# Designing a minibinder against IscA

The target is the Fe-S cluster assembly iron-binding protein IscA from Actinomycetes.

Target sequence: MLTIEPAAARAIVDLVASEGAAPEGGLRVQALAGSSPEQPMVTVSVSPSATEIDTVFVDEDTAARVFVDQATADVVDGRTLSLEEREPPRFAVR

Starting binder sequence: MPSEKEKERLKKIAREALKAVEEHKGNPLFASSDGDEEMAKLFDEMMEIREKWKKKGNVEKLIKESREAVERFIKKQ

Predicted structure:
Amino acid sequence: MLTIEPAAARAIVDLVASEGAAPEGGLRVQALAGSSPEQPMVTVSVSPSATEIDTVFVDEDTAARVFVDQATADVVDGRTLSLEEREPPRFAVR
Amino acid sequence: MPSEKEKERLKKIAREALKAVEEHKGNPLFASSDGDEEMAKLFDEMMEIREKWKKKGNVEKLIKESREAVERFIKKQ
């Protein structure tokens, strides 16, 4: 399970809307080759929809959606998606 | 102090980040875990490069500058 912090959830909603992918879009989180559950390193991007094989995490307060494939799910399991305060904001997996 | 094996792992991750930029035509944002301060700086720089050129629609400069940033990172390792 991946936990989505409130600031990250808000940022996802804003980013999806700004990319024109609302309401079904979400943040695709993809593990980079070379990352591990001990040091996950991921890319994030806006995707207009989940695929049939994606795992989808939904933040109930904001309806923010996060899409991961199986390999990424294993890497980020038990972790938290957060937002670091900087310009531009940067997502982090903790 | 990172070992030679860890340095090679960080270089591999940096190369894969560049591939992501090239494959998504400059669309990905990067997230990192705690750990490597130099990798975090690389990702910050790549996000700044993305913001600069995404608004102008210049994918070629976005990719070129991202590649240059990754090459500098790899050279430092």

All structures and effects on binding described here are computed, and none has been measured.

## The binder's strand and second helix

The first design carries E51F and is predicted to bind about as well as the starting sequence. E51, in the binder's second helix, rests against target P88, and phenylalanine does the same. Elsewhere, binder P28 gains a contact with target T43, while binder R9 loses its hydrogen bond to the backbone of target Q39. An aromatic ring can pack well against proline, but it brings no evident advantage here. The starting design remains the running best.

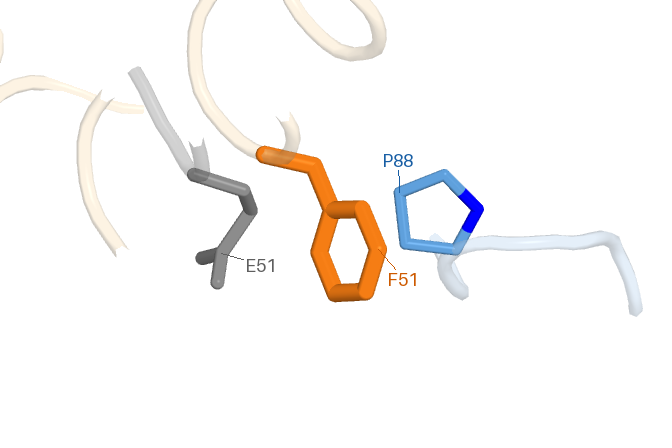
E51F beside target P88, with the old side chain in gray, the new one in orange and the target in blue. Here and below, any dashes link polar atoms that lie close in one sampled model; the text goes by what most predictions agree on, which may be fewer bonds.

A31R+D44N is predicted to impair binding severely. In the running best, A31 on the binder's strand forms a backbone hydrogen bond with target V42 and lies against target F91, while D44 in the second helix forms salt bridges with target R86 and R90. The variant cannot be placed reliably on the target, so its contacts are unknown. Arginine may be too bulky for the alanine's site, and asparagine lacks the charge for a salt bridge, but this design cannot separate the two effects. Neither substitution is kept.

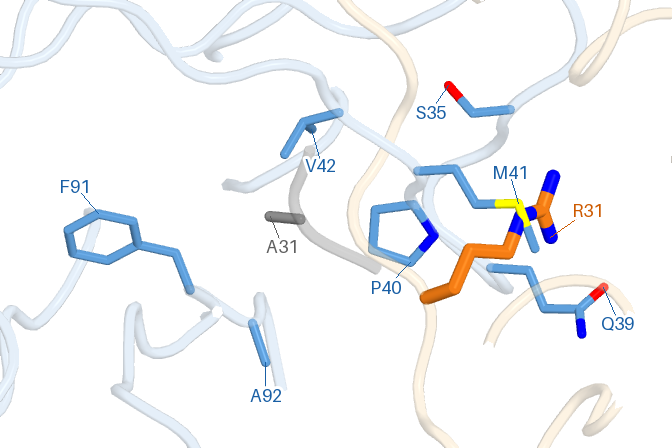
A31R, with the variant laid onto the earlier pose, among target residues including M41, V42, F91 and A92.

With G35L, predicted binding is essentially unchanged. G35, in the loop after the binder's strand, only grazes target Q39. Leucine reaches target M41, and binder S33 gains a hydrogen bond to the backbone of target V93. The added contacts may be offset by the loss of glycine's backbone freedom in the loop. G35 stays.

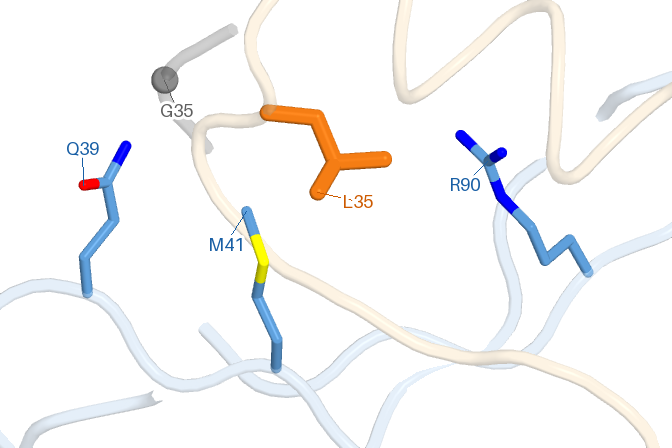
G35L with target Q39, M41 and R90.

D44E makes no appreciable difference to predicted binding. The longer acid retains the salt bridge to target R86, but lies against target R90 without bridging to it. Binder R9 also loses its hydrogen bond to the backbone of target Q39. The site appears to accommodate either acid, and the running best is unchanged.

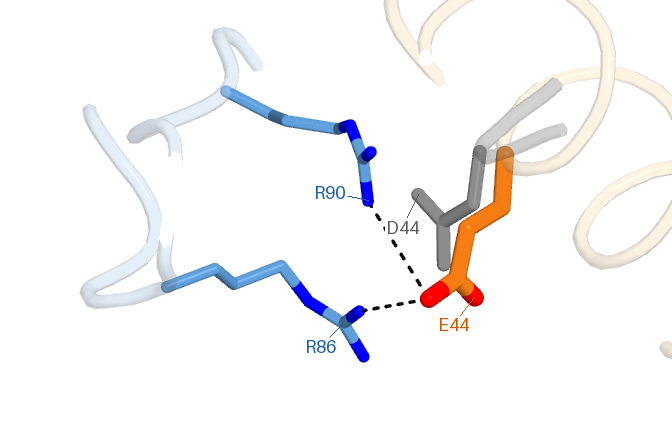
D44E with target R86 and R90.

S32M is predicted to improve binding greatly. S32, on the binder's strand, pairs through its backbone with target V93. Methionine preserves that hydrogen bond and adds side-chain packing against target M41, which binder I13 and M39 already touch in the starting design. The likely benefit is a fuller hydrophobic cluster, since a flexible nonpolar chain can cover surface that serine cannot reach.

The surroundings adjust too. Binder P28 meets target T43, binder A31 meets target A92, and binder S33 gains backbone pairing with target V93. Binder R9 and S33 give up hydrogen bonds to the backbones of target Q39 and P40, respectively. This design becomes the running best.

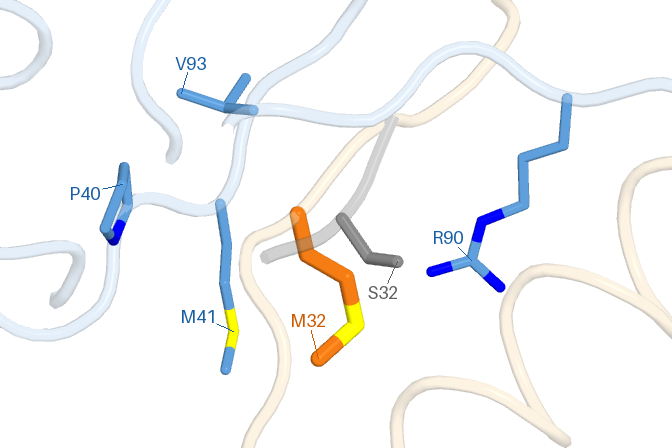
S32M among target P40, M41, R90 and V93.

## The binder's helices against target L32 to M41

The R9H design is predicted to impair binding sharply. From the binder's first helix, R9 lies against target G34 and forms hydrogen bonds with its backbone and with target Q39. With histidine, no dependable model of the complex emerges. Histidine is shorter and mostly uncharged, so it plausibly cannot reach and hold this target loop as arginine does. R9 is retained.

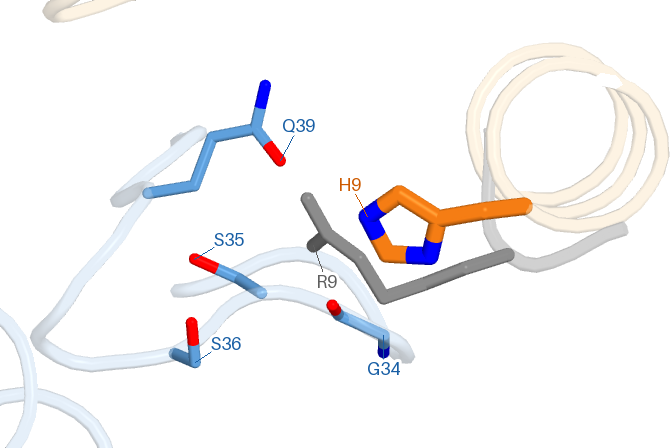
R9H beside target G34, S35, S36 and Q39.

E16S, further along the same helix, is predicted to improve binding. Glutamate simply touches target A33, whereas serine contacts both L32 and A33 of the target and forms a hydrogen bond to the A33 backbone. A small hydroxyl side chain seems to suit this close approach better than a long, charged one. E16S joins S32M in the running best.

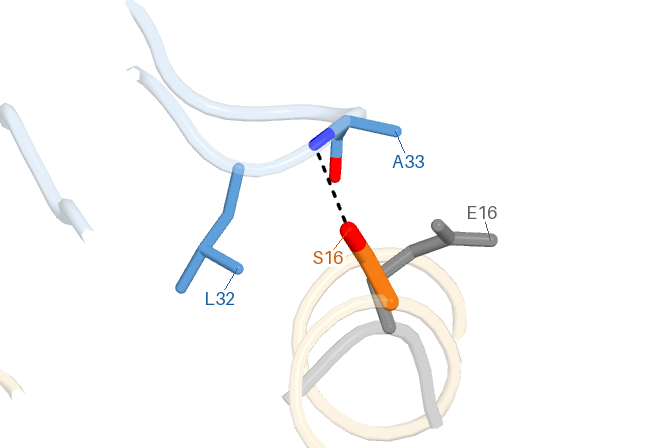
E16S against target L32 and A33.

For R9Y+I13Y, the prediction is strongly impaired binding. Binder Y9 exchanges arginine's hydrogen bonds to target G34 and Q39 for packing against Q39 and M41 and a hydrogen bond to the P40 backbone. Binder Y13 keeps isoleucine's contacts with target L32 and M41, loses G34 and bonds to the V42 backbone.

The binder also shifts on the target. Its K12 moves from target A33 to G34 and M41, its S16 stops packing against A33, and its A17 leaves L32. The larger rings may force a poorer overall fit despite their new contacts, although neither substitution can be blamed individually. Both are discarded.

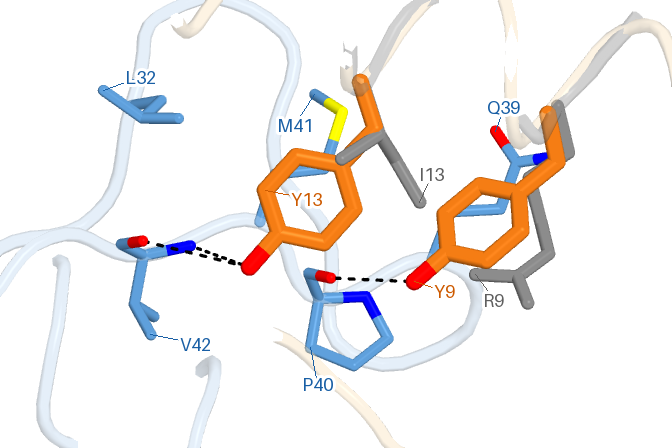
R9Y+I13Y, with the old binder laid onto the new pose, beside target L32, Q39, P40, M41 and V42.

F43L is predicted to impair binding by a wide margin. F43 projects from the binder's second helix to touch both L32 and M41 of the target, while leucine reaches only M41. Binder R9 gains packing against target Q39, but this does not compensate. Hydrophobicity alone is apparently insufficient, and the ring's reach across both target side chains probably matters. F43 stays.

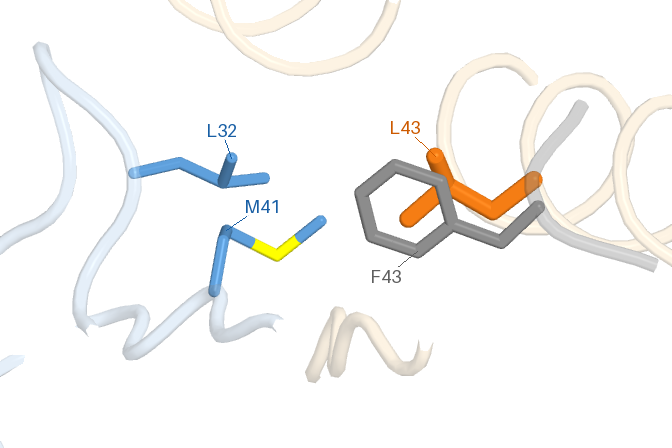
F43L with target L32 and M41.

## The binder's loops and second helix

Together, P28V+D44E are predicted to improve binding substantially. In the loop before the binder's strand, valine rests against target T43, as proline does. Binder E44 keeps the salt bridges to target R86 and R90, though not aspartate's additional packing against R90. The new interaction is a hydrogen bond from binder N27 to target E19.

Replacing the rigid proline may let the loop settle so that N27 can make this bond. Because D44E alone has little effect in the starting design, P28V is the likelier contributor, although the background has since changed. Both substitutions enter the running best.

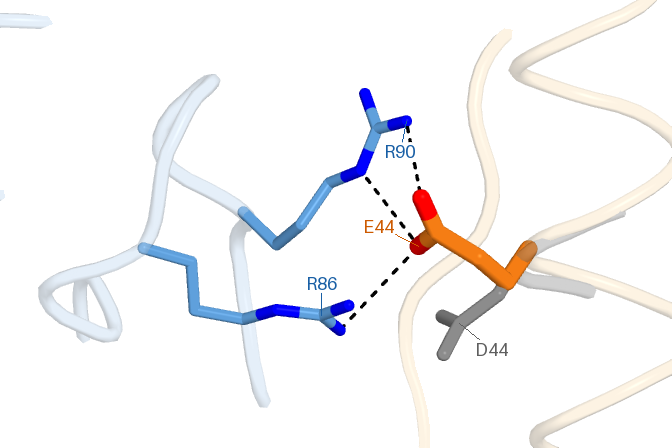
The D44E substitution of P28V+D44E, with target R86 and R90.

D34A leaves predicted binding about where it is. D34, in the loop after the binder's strand, sits near the similarly charged target E84, while alanine makes no persistent contact with the target. Removing a repulsion might be expected to help, but this one may be weak or screened by solvent. The substitution is not carried forward.

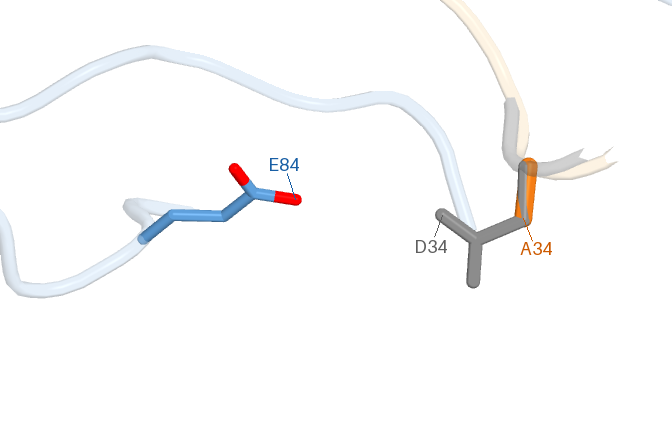
D34A near target E84.

## Around target L32, A33 and T43

A17H is predicted to impair binding heavily. A17, in the binder's first helix, touches target L32. Histidine keeps that contact and extends to target T43, but binder F30 moves from T43 to target V42, and binder F43 loses target L32. Gains elsewhere, between binder R9 and target Q39 and between binder S33 and the target P40 backbone, do not make up the difference.

The ring probably crowds a space suited to a methyl group. The same F43 contact with L32 disappears in F43L, which strengthens the inference that it matters. A17 is retained.

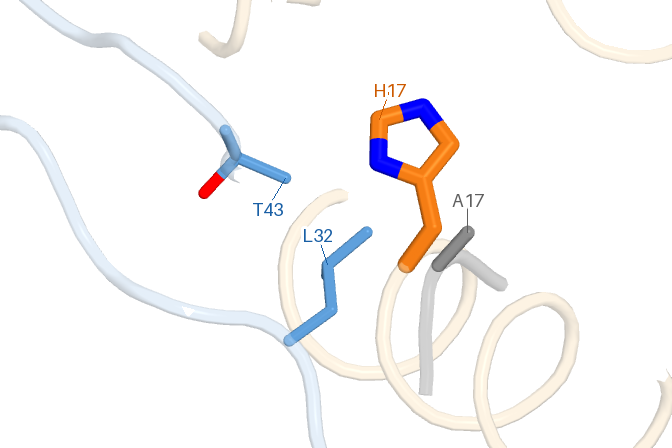
A17H with target L32 and T43.

The K12M design shows no real change in predicted binding. Lysine in the binder's first helix lies against target A33, and methionine touches both A33 and G34. Either long side chain seems adequate here, with or without a charge, so the running best keeps K12.

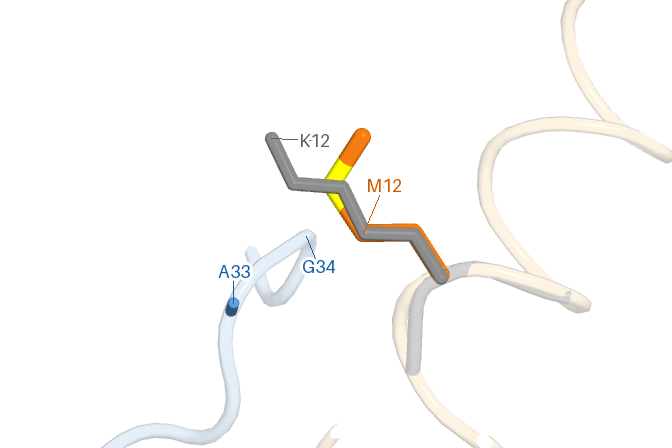
K12M beside target A33 and G34.

A large impairment of binding is predicted for F30W. Both rings at this position on the binder's strand rest against target T43, and the contacts do not explain the loss. The larger indole may be hard to accommodate, but that is conjecture. F30 stays.

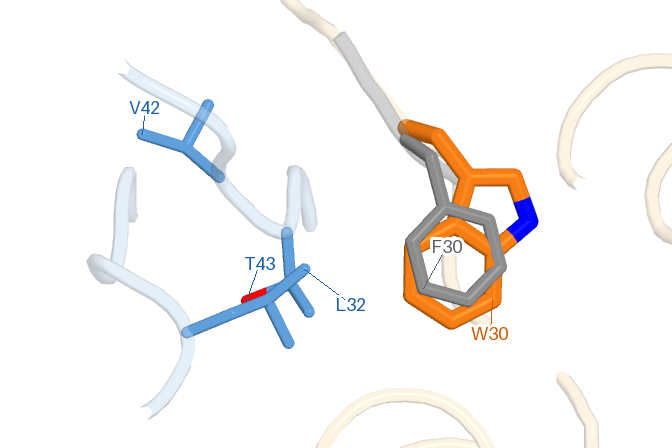
F30W with target L32, V42 and T43.

## Opposite target R86 and R90

E44I has little effect on predicted binding. Isoleucine gives up the binder's salt bridges to target R86 and R90 and instead packs against R90. Exposed salt bridges often contribute little, because water also solvates the separate charges well, and nonpolar contact with arginine's long chain may replace what is lost. E44 is kept.

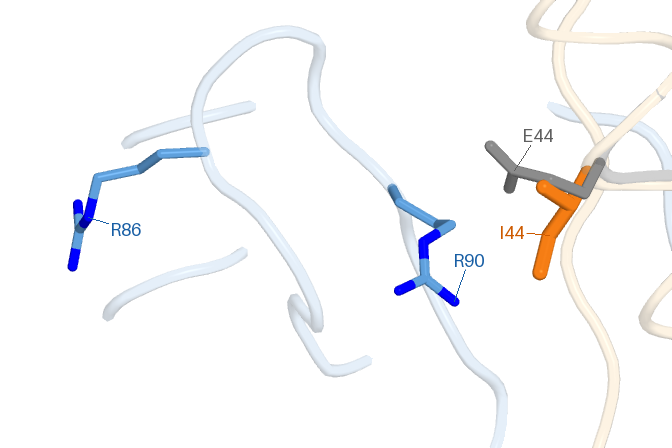
E44I with target R86 and R90.

Restoring the original residue with E44D is predicted to be roughly neutral for binding. Aspartate maintains the salt bridges to target R86 and R90 and adds packing against R90. Since this design retains V28 and fares about as well, it points to P28V as the source of the gain from P28V+D44E. The running best is unchanged.

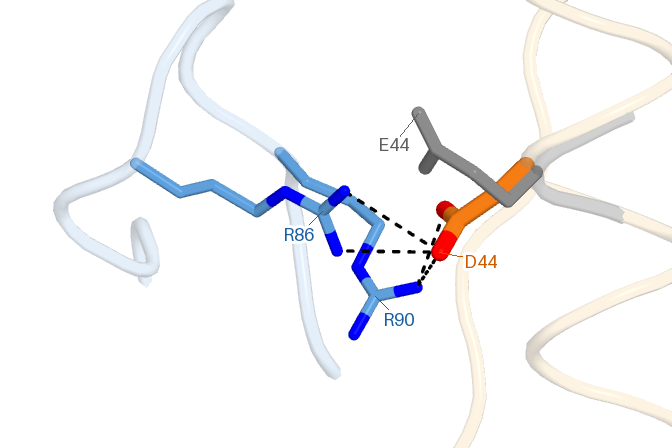
E44D with target R86 and R90.

## The interface as a whole

The best design overall carries E16S+P28V+S32M+D44E. It is predicted to bind far better than the starting design, and its interface is modelled with confidence.

Final binder sequence: MPSEKEKERLKKIARSALKAVEEHKGNVLFAMSDGDEEMAKLFEEMMEIREKWKKKGNVEKLIKESREAVERFIKKQ

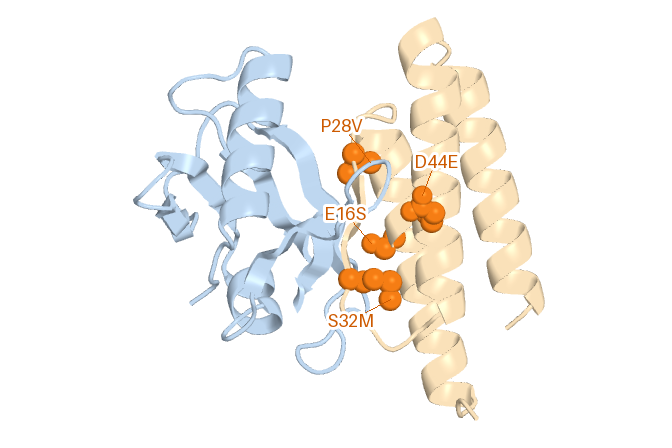
The final complex, with the target in pale blue, the binder in pale orange and the side chains that differ from the start as orange spheres.

The predictions favor a binder whose strand and adjoining loop pair with the target backbone: binder L29 with target V44, A31 with V42, M32 with V93 and S33 with P40. Around this pairing, they favor well-fitted nonpolar cover for target L32 and M41, supplied by binder I13, A17, M32, M39 and F43. Methionine is preferred to serine at binder position 32, and phenylalanine to leucine at 43. Against target T43, the preferred binder residues are valine at 28 and phenylalanine at 30. The backbone of target A33 and G34 is best served by a small hydrogen-bonding serine at binder position 16 and a long arginine at 9.

Binder positions 12, 34, 35, 44 and 51 tolerate the substitutions tested singly, without clear benefit. The predictions argue against shortening R9 or F43 and against enlarging A17 or F30. Bulky replacements for binder I13 and A31 also look risky, although that evidence comes only from paired substitutions.